Designing a minibinder against a Paenibacillus DUF4304 protein

The target was a DUF4304 domain-containing protein from Paenibacillus.

Target sequence: MADHQTSKDIFRECCSRIAAACEPCGFKYYKSRRSMVKHVDPFTAEVRFSSNAFNVAGSHLEFNVNCQIMNTQSGKVYWAISLSSFRNKGKVWNLAKETSREKELAEIITLIRDKVVPLVDKYGANLDEVLEQAILTGWFLPQSNPMEFYVLDVLDLVVDFGSPVQVTECAHRYIRHLSEEMQNTFRKDYEAYQRDEQAASTIAFRKLIPLMEERSISLPQ

Starting binder sequence: MKIKFIEVTIEVPSKDMPKVIFLLEVLKEELKEGDGKLLSFVPEKKPNGDYDIRVSILEEEKEE

All structures, and the effects of every sequence change, were predicted by computation rather than measured.

Step 1. The binder edits E7D and S14K left predicted binding essentially unchanged. In strand 1, E7 had hydrogen-bonded to target S84, which the shorter aspartate hardly reached. In the helix, K14 lay against target E148, replacing the serine's hydrogen bond. The starting design remained the running best.

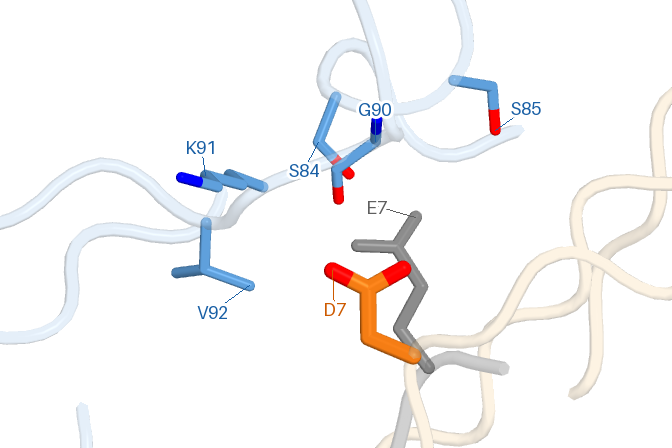
E7D near target S84, G90 and V92, with the old side chain in gray, the new one in orange and target residues in blue. Only one of the repeated predictions is pictured each time, with dashes for its possible hydrogen bonds; the text follows the consensus of the predictions, so the two can differ.

Step 2. E29V with K45Y was predicted to be severely damaging. Helix residue E29 had only grazed target K207, whereas K45, in strand 2, had formed a salt bridge with target E148 and a hydrogen bond to the target backbone at P146. Losing that positive charge was a plausible cause, but the variant could not be placed reliably and neither edit was isolated.

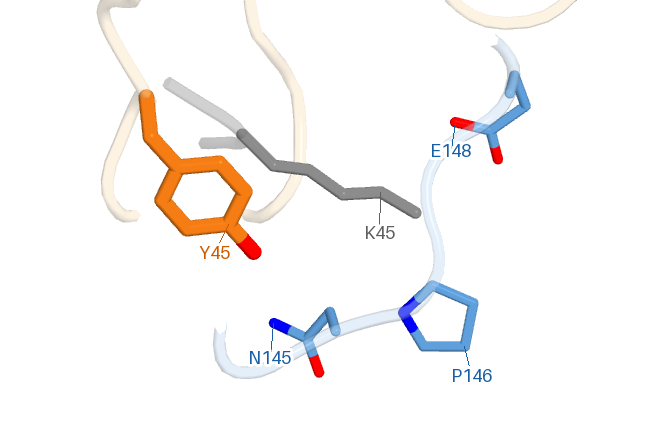
K45Y, laid onto the earlier design's pose, beside target N145, P146 and E148.

Step 3. F41Q and L58F were predicted to be tolerated, with no clear gain, and were not kept. In strand 2, glutamine gave up most of F41's packing against target W139 and V151. In strand 3, F58 retained the leucine's contact with target N66 and added target A80, while binder E29 gained a salt bridge to target K207. Gains may have offset losses.

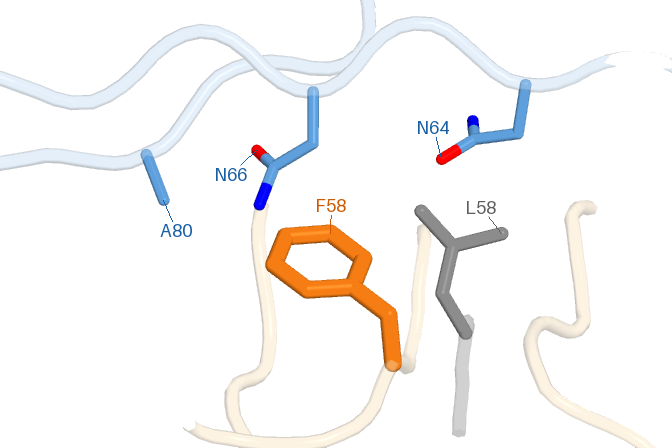
L58F beside target N64, N66 and A80.

Step 4. M17L improved predicted binding and gave a new running best. The methionine, in the helix, had rested on target F149, and leucine reached both F149 and E148. Binder F5 gained a backbone hydrogen bond to target N52 and contact with target F63, and binder E7 bonded to target N64, although binder Y51 left target F149. The branched, less flexible leucine may have seated the binder a little differently.

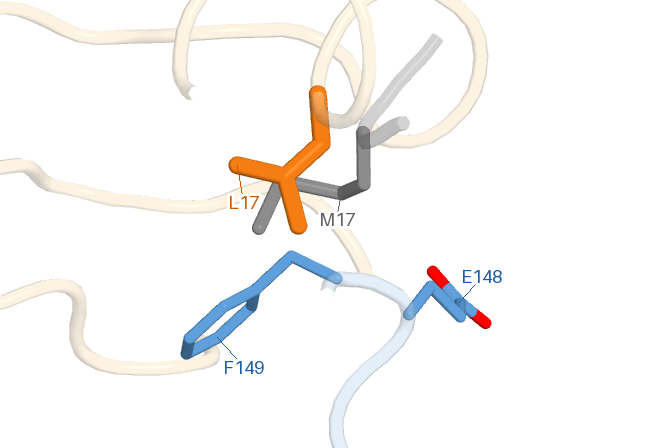
M17L beside target E148 and F149.

Step 5. With K2L and V42P, predicted affinity was far lower, and no dependable binding arrangement emerged. Loop residue K2 had scarcely met target A53, but V42, in strand 2, had nestled against target I81, S85 and W139. Proline lacks a backbone NH and fits poorly in strands, making it the likelier cause, though this pair could not establish that.

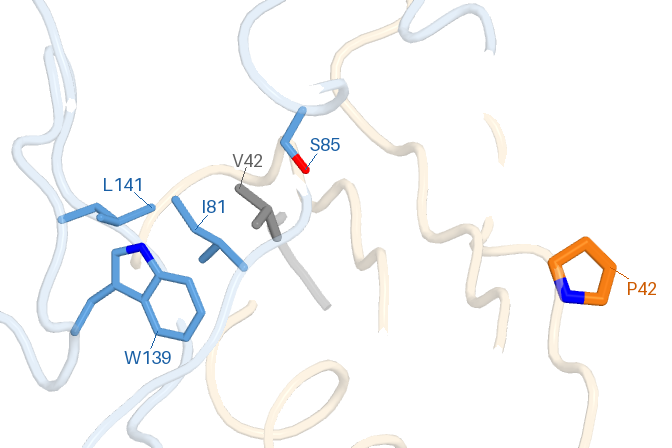
V42P, laid onto the earlier design's pose, among target I81, S85, W139 and L141.

Step 6. F5Q underperformed the running best in silico. From strand 1, F5 had spread across target S51, N52, E62, F63, N64 and V92, while glutamine only brushed E62 and N64. Hydrogen bonds from binder E7 to target N64 and binder R54 to target S84 also disappeared. Although largely polar, this patch seemed to prefer a broad hydrophobic ring.

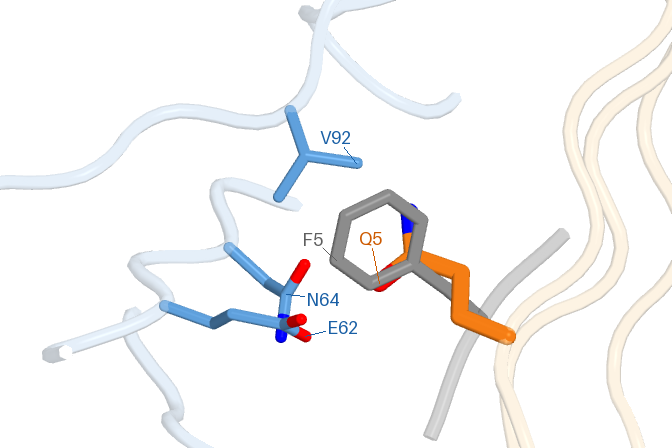
F5Q near target E62, N64 and V92, with the old binder laid onto the new pose.

Step 7. F5H reduced predicted binding. Histidine contacted target N64 and hydrogen-bonded to it, but surrendered the rest of the phenylalanine's footprint. Binder E7 and R54 lost the same bonds as in step 6. A smaller, polar ring was apparently no substitute.

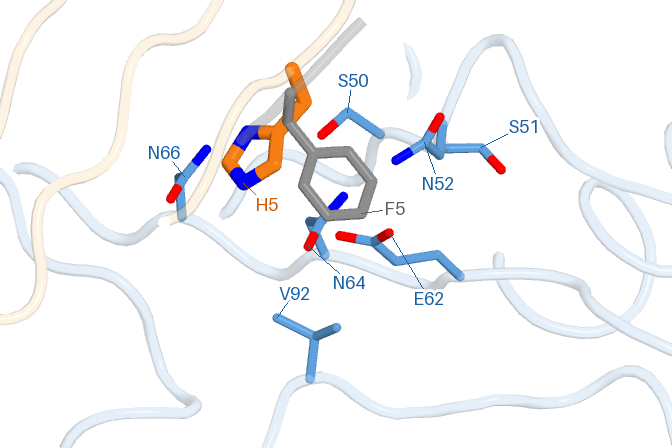
F5H among target S51, N52, E62, N64 and V92.

Step 8. S56Q together with E61D was predicted to be damaging. In strand 3, Q56 formed hydrogen bonds to target S82 and S84 where serine had made little contact, and loop position 61 stayed at the fringe of target R48. Binder F5, however, lost its packing against target S51, E62 and F63. The new bonds may have come at that ring's expense, though neither edit was tested alone.

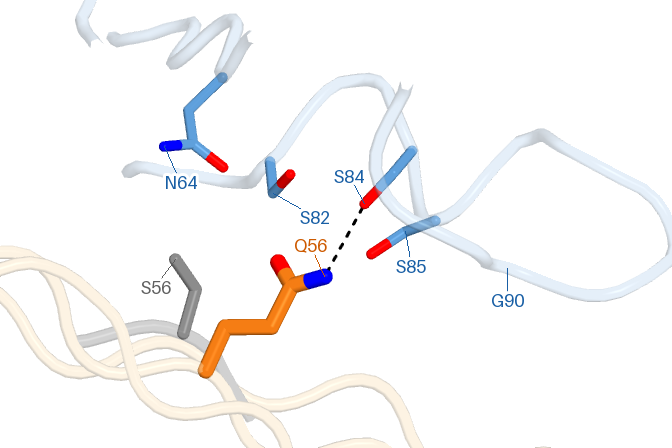
S56Q near target N64, S82 and S84.

Step 9. After P18K and R54K, predicted affinity was about the same, and the running best stood. In the helix, K18 turned a marginal contact into a hydrogen bond with the backbone of target H177. In strand 3, K54 preserved the arginine's bonds to target S84 and G90 but not its packing against S85. The contacts that binder F5 and E7 had gained in step 4 vanished, so they were either dispensable or compensated.

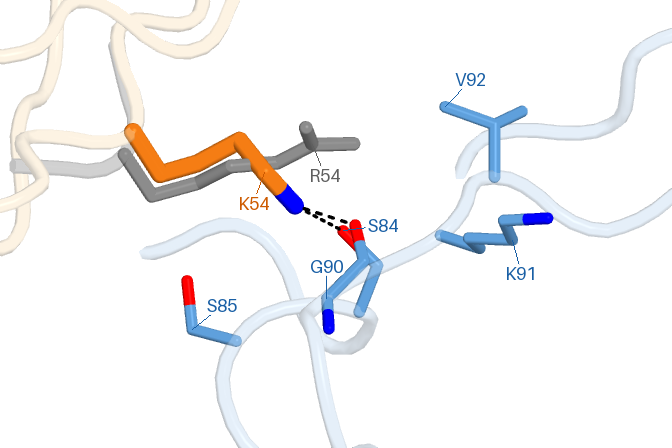
R54K near target S84, S85 and G90.

Step 10. S40V with P43W greatly reduced predicted binding. Both sat in strand 2, S40 against target A80 and P43 against target W139 and F149. Tryptophan may have been too bulky for the space that proline filled, but the variant's placement was too uncertain to show this, and the valine could have contributed.

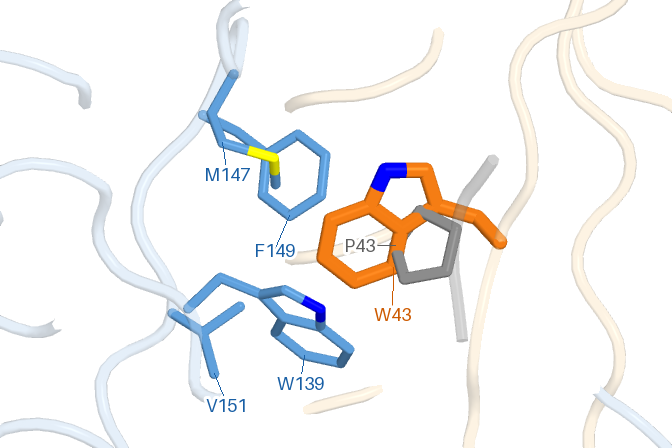
P43W among target W139, M147, F149 and V151.

Step 11. The variant carrying V26E and L39M outperformed the running best in silico and replaced it. In the helix, V26 had hardly reached target T202. The longer glutamate lay along target T202 and I203 and hydrogen-bonded to the backbone of I203 and A204, a natural role for a carboxylate facing exposed NH groups. Binder E25 also gained a bond to the backbone of target D153. Position 39, in strand 2, made no lasting target contact before or after, so V26E was the likelier contributor, though it was not isolated.

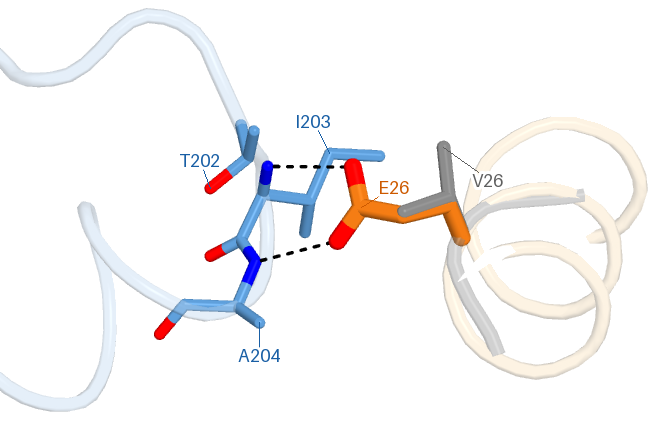
V26E beside target T202, I203 and A204.

Step 12. K28H made predicted affinity much lower. The lysine, in the helix, had formed a salt bridge with target D153, which the shorter, mostly neutral histidine only skimmed. Binder F5 also lost contact with target F63, and binder E7 its bond to target N64. The positive charge may have mattered especially because binder E25 brought its own negative charge close to that aspartate.

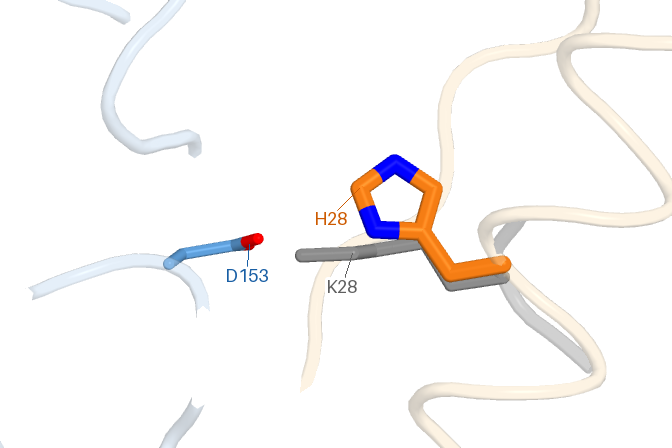
K28H beside target D153.

Step 13. S14Y was predicted to be tolerated, without clear benefit, and was not carried forward. Tyrosine leaned from the helix onto target E148, which the serine by then scarcely contacted. Binder Y51 meanwhile traded packing against target E148 for F149, suggesting that contacts had mostly been redistributed.

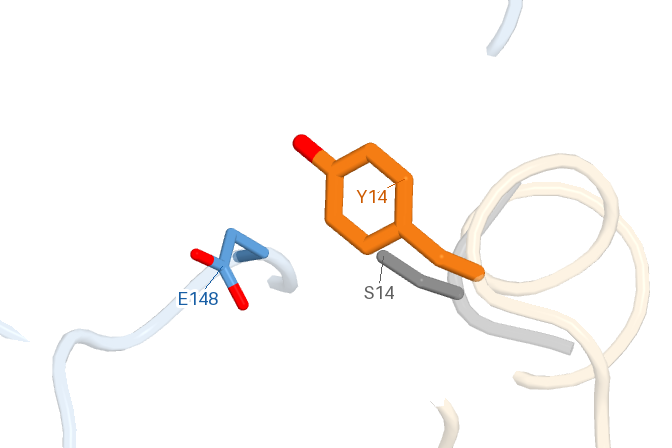
S14Y beside target E148.

Step 14. F5Q combined with F41M underperformed in silico. Of the broad patch beneath binder F5, glutamine held only target N64, and methionine lost most of F41's contact with target W139 and V151. Since F5Q had been unfavorable alone, it could have explained the result without any cost from F41M.

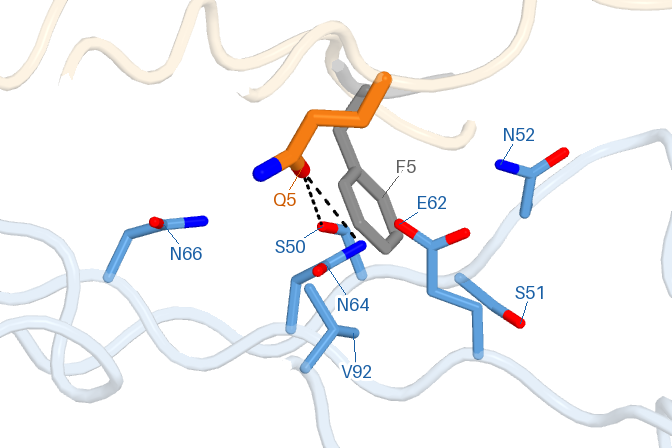
F5Q among target S51, N52, E62, N64 and V92.

Step 15. With K2L alone, predicted binding was effectively unchanged, and the running best was retained. This loop position merely exchanged a glancing contact with target A53 for one with target S51. That pointed to V42P as the source of the loss in step 5.

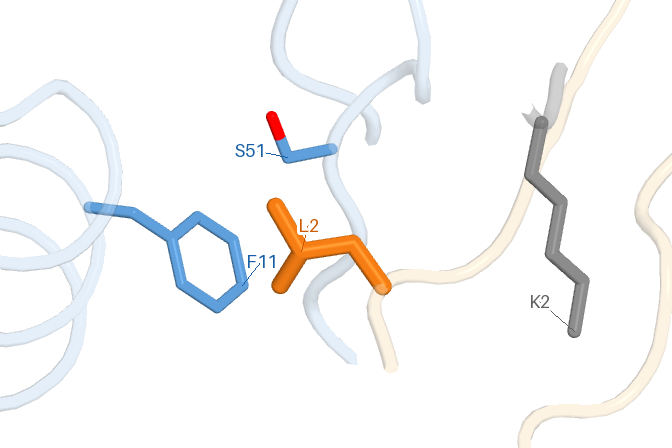
K2L near target F11 and S51, with the old binder laid onto the new pose.

Step 16. Pairing F41M with V42P was predicted to be highly damaging. M41 only grazed target W139, and P42 lay against W139 instead of the valine's partners, target I81 and S85. The whole binder shifted, pulling its F5 away from target S51 and N52. Both variants containing V42P had now suffered large losses, consistent with proline distorting strand 2.

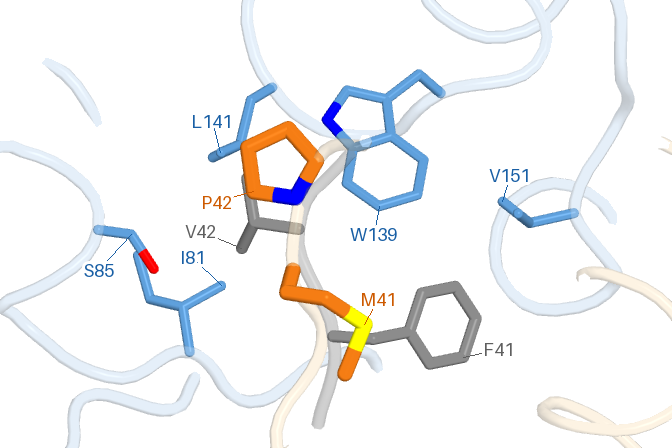
V42P and F41M among target I81, S85, W139 and V151.

Step 17. I3V and S56N performed about as well as the running best in silico and were not adopted. Loop residue V3 rested on target S50, where isoleucine had only brushed target N52. In strand 3, N56 firmed up the serine's faint contacts, packing against target S82 and hydrogen-bonding to target N64. Binder E7 lost its bond to that same residue, so one partner may simply have replaced another.

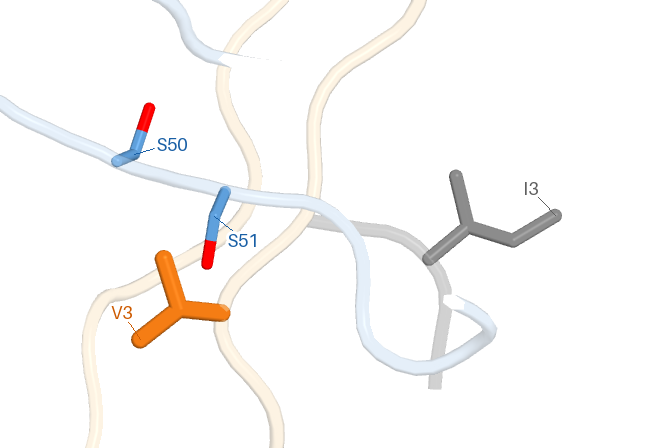
I3V near target S50 and S51, with the old binder laid onto the new pose.

The overall best design came from step 11 and carried M17L, V26E and L39M. It far outperformed the starting design in silico, and its interface was predicted with confidence.

Final binder sequence: MKIKFIEVTIEVPSKDLPKVIFLLEELKEELKEGDGKLMSFVPEKKPNGDYDIRVSILEEEKEE

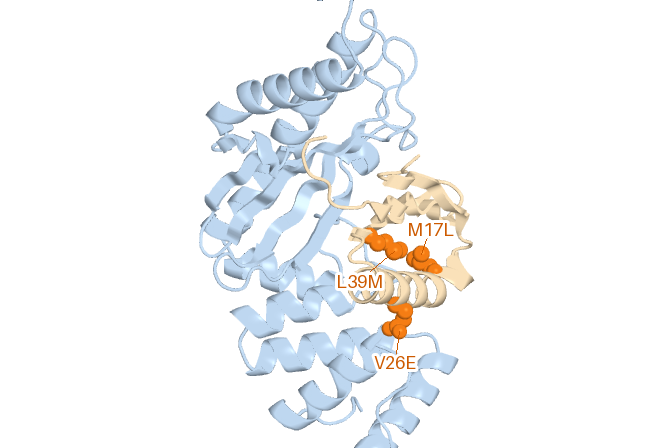
The final complex, with the target in pale blue, the binder in pale orange and side chains that differ from the start as orange spheres.

Along the binder's helix, the predictions favored leucine at 17 against target E148 and F149, and a positively charged lysine at 28 opposite target D153. They probably also favored glutamate at 26, bonding to the target backbone at I203 and A204. Binder I21, F22 and E25 made contacts in both the starting and final designs but were never tested.

In the binder's strands, the predictions favored a broad hydrophobic ring at 5, over target N52, N64 and V92. Paired edits suggested keeping valine at 42 against target I81 and S85, a compact proline at 43 against target W139 and F149, and lysine at 45 beside target E148. Binder positions 2, 3, 7, 14, 18, 54 and 58 accepted the substitutions tried. The predictions argued against polar replacements for binder F5, loss of charge at 28, proline at 42 and, less certainly, bulk at 43.